Designing a Minibinder Against an SRPBCC Family Protein

The binder covers a largely hydrophobic surface of an SRPBCC family protein from unclassified Aureispira, where helices, strands and loops come together with charged side chains among them. The starting design has 92 residues and meets this surface with three helices, a connecting loop and its C-terminal tail. All complexes described here are models, and every binding outcome is a prediction drawn from them.

Target sequence: MKFHIEIVVDISFDKLLELFENPDNLKKWQPNVISFTPLSGQIGQVGATAEIRYDMIVKKIVMKETILKRNLPHEFVLRYDSDGVNNTVTNNFKEIAPNKTRWIMQNDFKFGGLMKFAALAMKGVFKKQTEMTMERFKKFAEQIAKEEA

Starting binder sequence: DDDDDFDFKEAFEELRELMEKLLSVDEEEFQEIAVEFFRLLEKIFEKFAKKVEKKKDKGDDKKKKERYRNAAQRLQQAFEVFQAFLFAAGMR

Predicted structure:
Amino acid sequence: MKFHIEIVVDISFDKLLELFENPDNLKKWQPNVISFTPLSGQIGQVGATAEIRYDMIVKKIVMKETILKRNLPHEFVLRYDSDGVNNTVTNNFKEIAPNKTRWIMQNDFKFGGLMKFAALAMKGVFKKQTEMTMERFKKFAEQIAKEEA
Amino acid sequence: DDDDDFDFKEAFEELRELMEKLLSVDEEEFQEIAVEFFRLLEKIFEKFAKKVEKKKDKGDDKKKKERYRNAAQRLQQAFEVFQAFLFAAGMR
Repeated sequence: MKFHIEIVVDISFDKLLELFENPDNLKKWQPNVISFTPLSGQIGQVGATAEIRYDMIVKKIVMKETILKRNLPHEFVLRYDSDGVNNTVTNNFKEIAPNKTRWIMQNDFKFGGLMKFAALAMKGVFKKQTEMTMERFKKFAEQIAKEEA
Repeated sequence: DDDDDFDFKEAFEELRELMEKLLSVDEEEFQEIAVEFFRLLEKIFEKFAKKVEKKKDKGDDKKKKERYRNAAQRLQQAFEVFQAFLFAAGMR
């Protein structure tokens, strides 16, 4: 199941990257994150892995994050794995004007068995959740930039 | 008994309605409805698993009952992971 979302964040690329790459910020724009725990590799580098725990209210979920590619200034690829389901997230950036950065997030969810058909039926819901999460980052990042100005 | 009275058709219709709401509501309502959606889904799988156990007790084909139980467990596990990825969608 594949989709992408494009938004514009009204900050420079350098500021966006600073805020985006720092795991300490995850809880500030992703409200369900409980913890980020490095597992192996050097933090922030290709091959680094981490455990991310989520509070879904009805259940707590554990995911493994792996950094697959970091091709600055414009590409950051991560893989998320939990219990036979995975998502490859490709983040692409372009500074389109001073203090305006275009962010494109591509998602490639792979579900096992019959769940791949249910996932296709719910693609709109996954896309909407992704868009809302990206808008939370936009609000967070623009607020920080405004406070620092 | 609650298990014998559970209407799967009505429950799936409620699930479909909740999915449609998820596509139309704002962020705050989305989180509330998503919780309701997954609680209903969990209840459906719980009732399905109990129904499979009752068929086992009636002495029907053991291989068929095992296939139903395995399918129900796999589907429940897949939906739990699906929920996780839904709430984690848009991770960096």

Each variant is built on, and compared with, the best design so far. Target residues are always labelled as such; all others belong to the binder.

1. L22F and L75S change two leucines. Leu22, in helix 1, packs against target Val125 and bonds through its backbone to target Lys128, while Leu75, in helix 3, grazes target Met115. The pair is predicted to impair binding and is dropped. No reliable pose emerges, so the responsible swap is unknown.

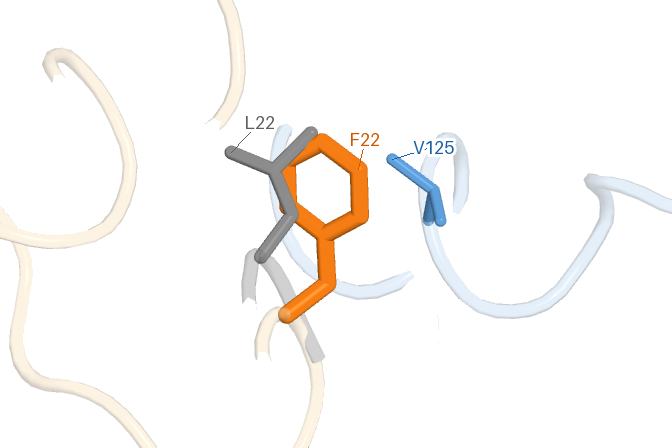
L22F beside target Val125, with the old side chain in gray, the new one in orange and target residues in blue. Dashes in these pictures mark polar contacts in a single prediction; the description keeps to bonds found in a majority of the models.

2. E27Y and V35L both fall in helix 2. Glu27 lies against target Met132 and forms a salt bridge with target Arg136; Val35 touches target Ile57. This variant underperforms in silico and is set aside. Both new residues keep their neighbors, but uncharged tyrosine cannot form the salt bridge, and two backbone hydrogen bonds to target Lys128 disappear. Either loss could contribute.

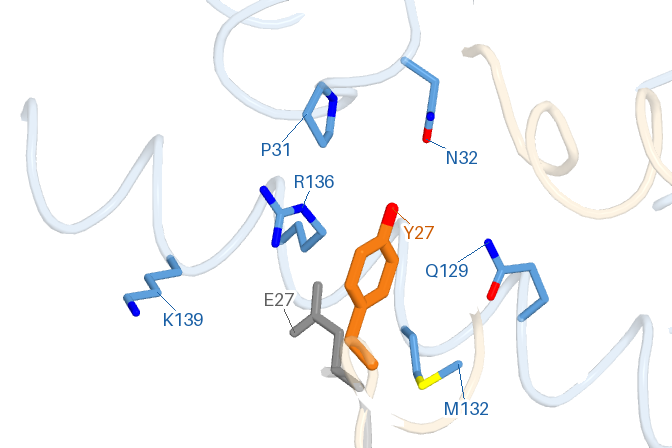
E27Y with target Met132, Arg136 and nearby residues.

3. V25W and G90R enlarge two loop residues. The Val25 backbone bonds to target Lys128, and Gly90, in the tail, sits lightly against target Trp29, Gln30, Met105, Thr130 and Thr133. The swaps are expected to reduce affinity sharply and are discarded. Arginine may be too large for so enclosed a position, though the model gives no dependable pose and Trp25 could also be at fault.

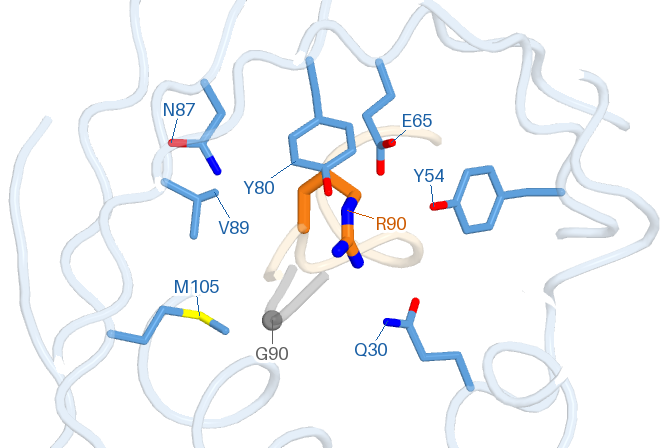
G90R laid onto the earlier design's pose, near target Gln30, Tyr54 and Met105.

4. A78Y replaces a helix 3 alanine that rests on target Met115. Predicted binding is essentially unchanged, and alanine stays. Tyrosine also reaches target Ala118, but Phe82 loses target Phe111 and Met115, and Phe37 loses target Met122. The ring seems to trade one set of contacts for another.

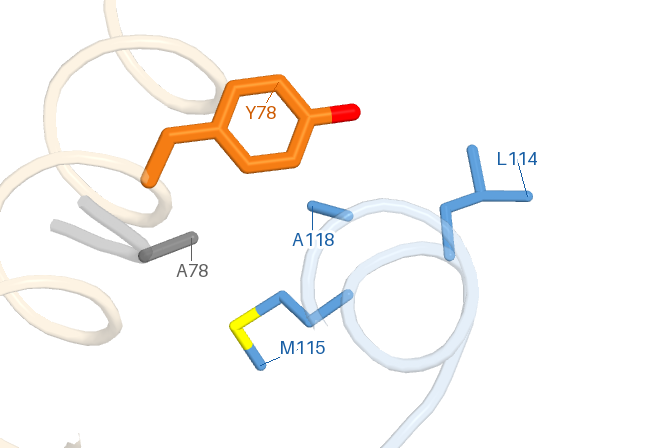
A78Y by target Leu114, Met115 and Ala118, with the old binder laid onto the new pose.

5. L23W and R92W introduce two tryptophans. Leu23, in helix 1, packs on target Gly124 and Val125. The terminal Arg92 touches target Phe20, Leu26 and Trp29, bonds to the backbone of target Glu21 and pairs with target Glu65. The variant underperforms badly in silico and is abandoned. Its pose is uncertain; losing the arginine's charge and crowding position 23 are both plausible causes.

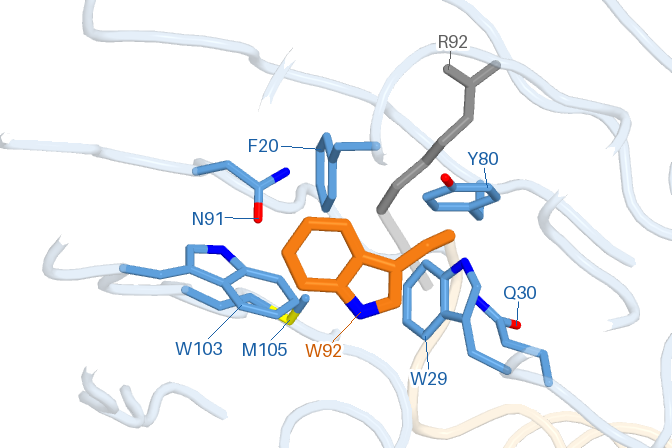
R92W laid onto the earlier design's pose, near target Phe20, Trp29 and Tyr80.

6. V25F alters the loop valine whose backbone binds target Lys128. It comes with F85Y in helix 3, where Phe85 nestles among target Met63, Ser82, Val85, Asn86, Asn87 and Phe109. Together they are predicted to impair binding and are not kept. No trustworthy pose results. Burying a hydroxyl may be costly, but this is also the second setback involving an aromatic at position 25.

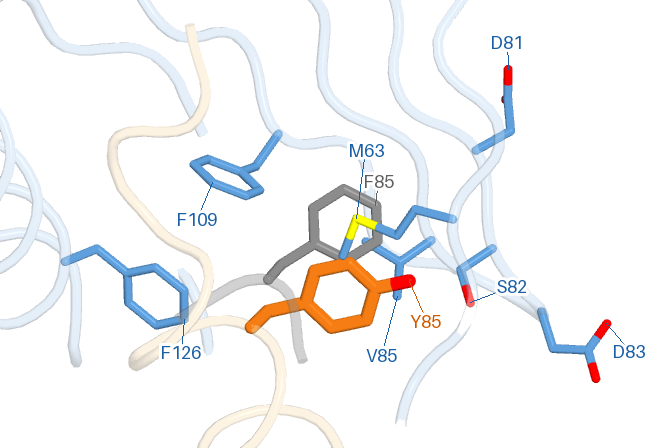
F85Y among target Met63, Val85, Phe109 and their neighbors.

7. E27R reverses the charge facing target Arg136, and L86M replaces a helix 3 leucine lying on target Val125, Phe126 and Gln129. Affinity is expected to fall, so both are dropped. Repulsion between the arginines is a reasonable guess, although the complex is too uncertain to show it.

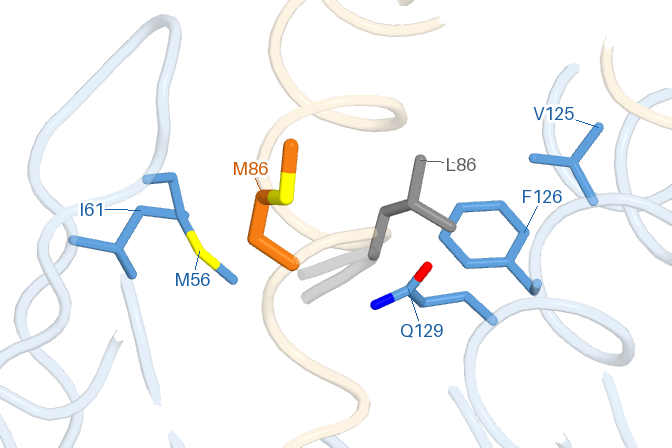
L86M near target Val125, Phe126 and Gln129.

8. Q31K changes a helix 2 residue that brushes target Gln129, while F79H changes a helix 3 residue packed on target Met115. The variant performs about the same in silico and is not adopted. Lys31 only grazes target Ile57, and His79 makes no lasting contact, suggesting that neither original side chain is essential.

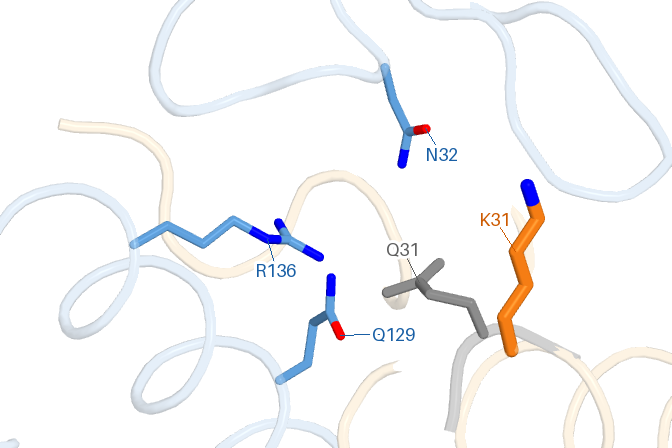
Q31K with target Asn32, Gln129 and Arg136.

9. F79H now appears alone, again replacing the ring on target Met115. Predicted affinity holds level, and Phe79 remains. Histidine just reaches target Lys59, and the binder shifts: Glu80 loses its salt bridge to that lysine, while Gln77 and Val81 pick up target Met115. These changes may offset one another.

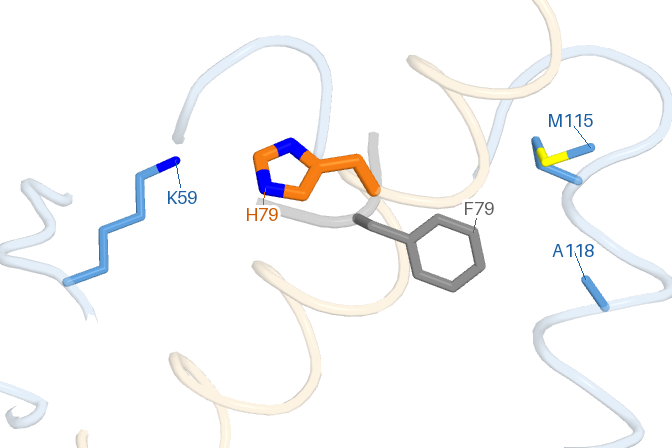
F79H near target Lys59, Met115 and Ala118.

10. F30K replaces a helix 2 ring covering target Val125, Lys128, Gln129 and Met132, and E80Q neutralizes the helix 3 partner of target Lys59. The combination is predicted to impair binding severely and is rejected. No credible pose is found. Since the previous variant tolerates losing the Glu80 salt bridge, suspicion leans toward the lysine, which trades hydrophobic cover for a positive charge beside target Lys128.

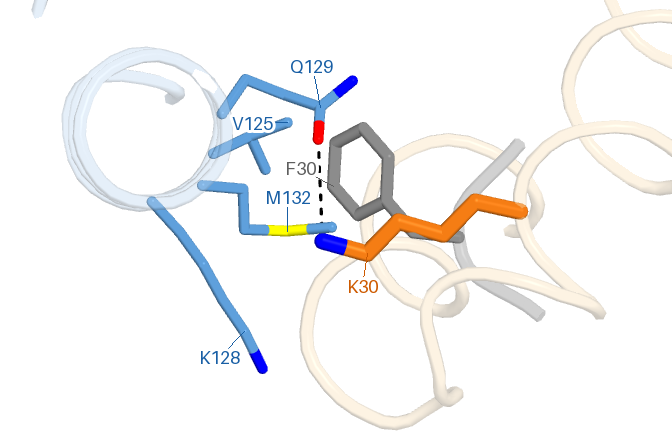
F30K facing target Val125, Lys128, Gln129 and Met132.

11. L86M alone changes the leucine on target Val125, Phe126 and Gln129. Little change in affinity is expected, and leucine is retained. Methionine merely skims target Gln129, so the contacts do not explain this tolerance. The result does point toward E27R as the main liability in variant 7.

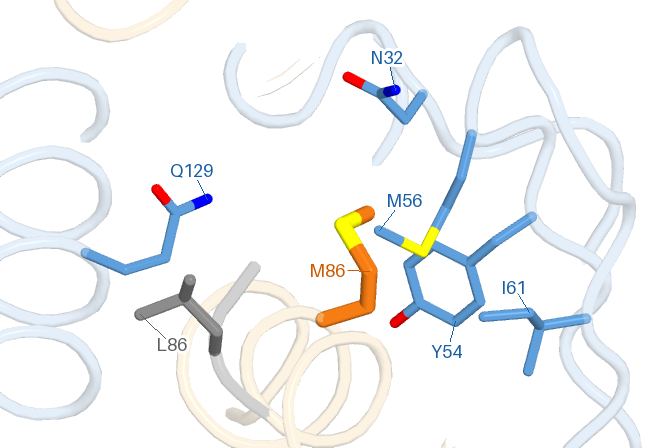
L86M near target Met56, Ile61 and Gln129, with the old binder laid onto the new pose.

12. A88G removes a methyl group just beyond helix 3, where Ala88 packs on target Tyr54 and Met63. The variant outperforms in silico and becomes the best design so far. Gly88 touches the target only lightly, Ala89 takes over both of those contacts, and the Gly90 backbone bonds to target Tyr54 and Asn87. Glycine's wider range of backbone angles probably lets the tail settle more comfortably.

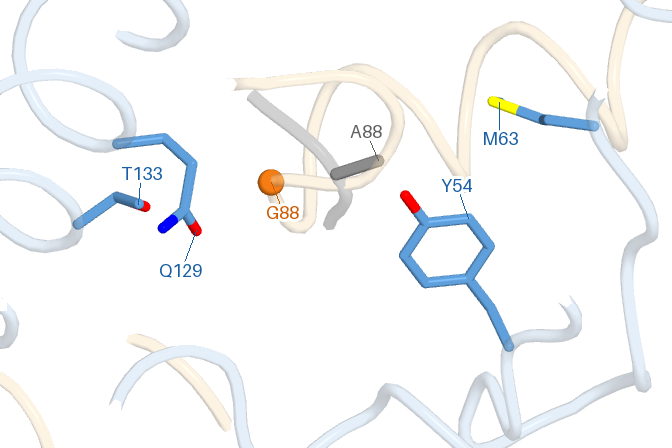
A88G with target Tyr54, Met63, Gln129 and Thr133.

13. L23I changes the leucine that lies on target Gly124 and Val125 and bonds through its backbone to target Lys128. G90A changes the glycine bonded to target Tyr54 and Asn87. These swaps are expected to reduce affinity and are dropped. Ile23 keeps its packing but loses its hydrogen bond; Ala90 presses on target Gln30 and Thr133 and loses the bond to target Asn87. The added packing may not repay the lost backbone bonds.

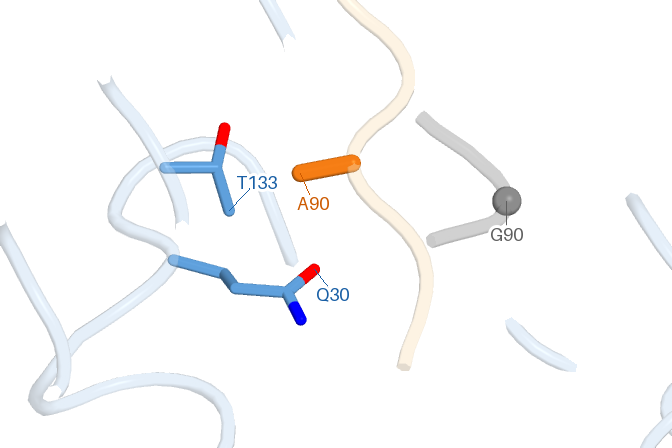
G90A between target Gln30 and Thr133, with the old binder laid onto the new pose.

14. L75D and F87E put acids into helix 3, where Leu75 now packs on target Met115 and Phe87 on target Met56. The pair is predicted to improve binding and is carried forward. Asp75 has no stable target contact. Glu87 retains target Met56, adds target Ile57 and hydrogen bonds to its backbone. In helix 2, Phe38, Leu41 and Phe48 gain target Ile57, Met122 and Leu114, respectively. Glutamate may suit the exposed backbone of this target loop, but neither swap is tested alone.

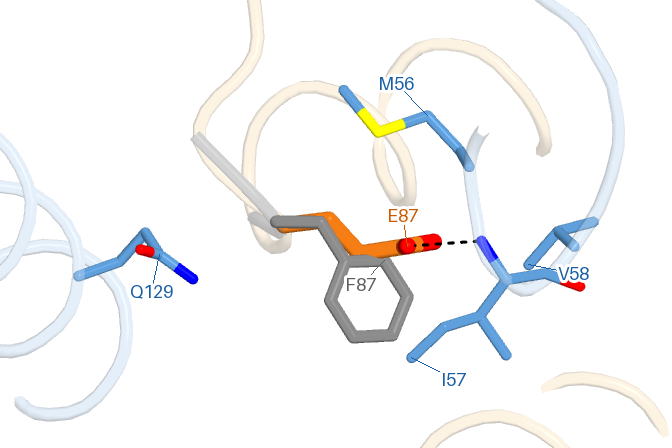
F87E beside target Met56, Ile57, Val58 and Gln129.

15. S24K replaces a helix 1 serine that grazes target Lys128. F85I replaces the ring now enclosed by target Met63, Val85, Asn86, Asn87, Phe109 and Phe111. A large loss of affinity is expected, and neither is kept. Lys24 remains peripheral, while Ile85 gains target Phe126 but loses both asparagines and target Phe111. Isoleucine probably underfills the pocket, although charge repulsion at position 24 could contribute.

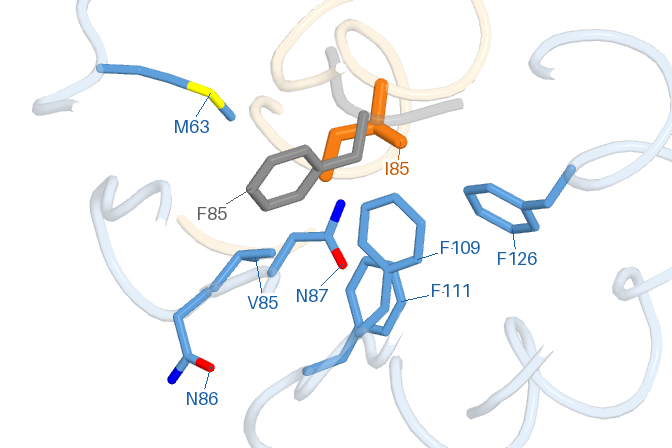
F85I among target Met63, Val85, Phe109, Phe111 and Phe126.

16. F79G removes the side chain resting on target Met115. This variant underperforms in silico, so phenylalanine stays. Gly79 scarcely reaches the methionine, and Phe38 and Leu41 lose their target contacts. Because histidine is tolerated here in the starting design, the cost may come from glycine's weak helix-forming tendency more than from lost packing.

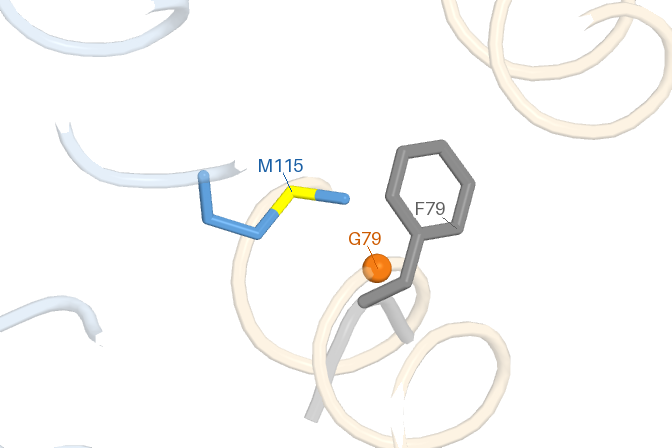
F79G beside target Met115.

17. A78D changes an alanine that now lightly touches target Asp83 and Val85. The swap is predicted to leave binding much as it is and is not retained. Aspartate only brushes these residues and target Met115, consistent with a tolerant position at the edge of the interface.

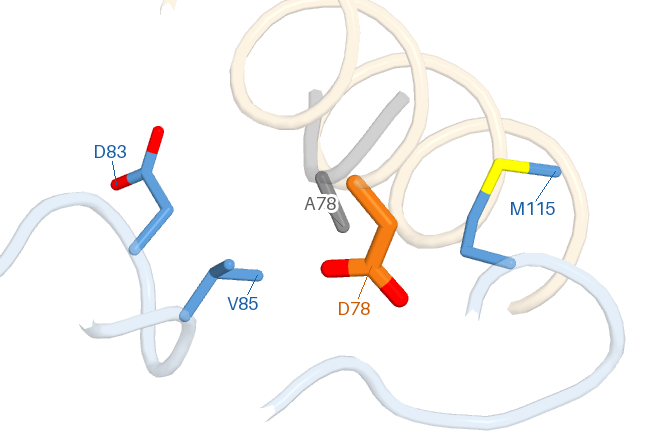
A78D near target Asp83, Val85 and Met115.

18. F30Y adds a hydroxyl to the ring on target Lys128 and Met132, and A78Q lengthens the residue beside target Asp83 and Val85. The swaps are expected to enhance affinity, and both are kept. Tyr30 preserves the ring's contacts, while Gln78 bonds to the backbone of target Asp83 and packs on target Val85 and Met115. Glutamine may offer a mix of reach and hydrogen bonding that tyrosine and aspartate do not, though the credit cannot be separated from F30Y.

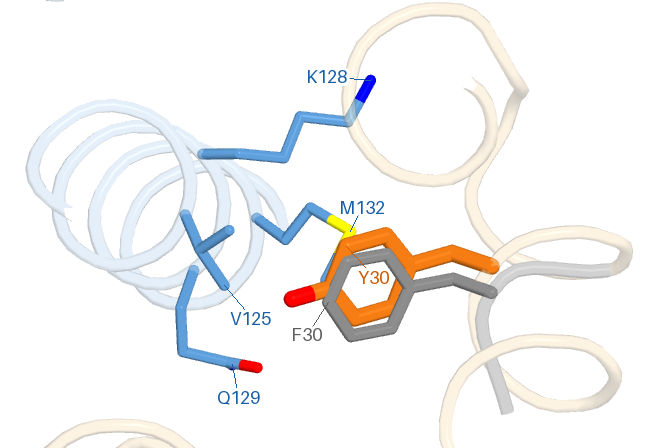
F30Y with target Val125, Lys128, Gln129 and Met132.

Variant 18 is the best design overall, combining F30Y, L75D, A78Q, F87E and A88G. It is predicted to bind far better than the starting design, and its interface is modeled with confidence.

Final binder sequence: DDDDDFDFKEAFEELRELMEKLLSVDEEEYQEIAVEFFRLLEKIFEKFAKKVEKKKDKGDDKKKKERYRNAAQRDQQQFEVFQAFLEGAGMR

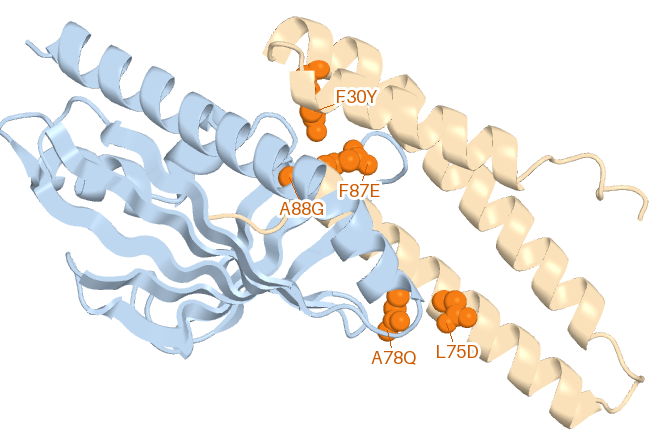
The final complex, with the target in pale blue, the binder in pale orange and side chains that differ from the start as orange spheres.

The predictions favor a hydrophobic center on helix 3. Phe85 fills the pocket lined by target Met63, Phe109 and Phe111, while Phe82 and Leu86 cover target Met122 and Phe126. Around this center, the models prefer polar side chains that reach exposed target backbone, as Gln78 and Glu87 do. On helix 2, they favor an aromatic at position 30 over target Lys128 and Met132, and an acid at 27 opposite target Arg136. The tail fares best with glycines at 88 and 90 and with Arg92 paired to target Glu65.

The changes to avoid, mostly inferred from paired swaps, are aromatics at positions 22, 23 and 25, positive charge at 27 or 30, replacement of Phe85 or Arg92, and added bulk at 90. Glycine at 79, within helix 3, is predicted to weaken binding on its own.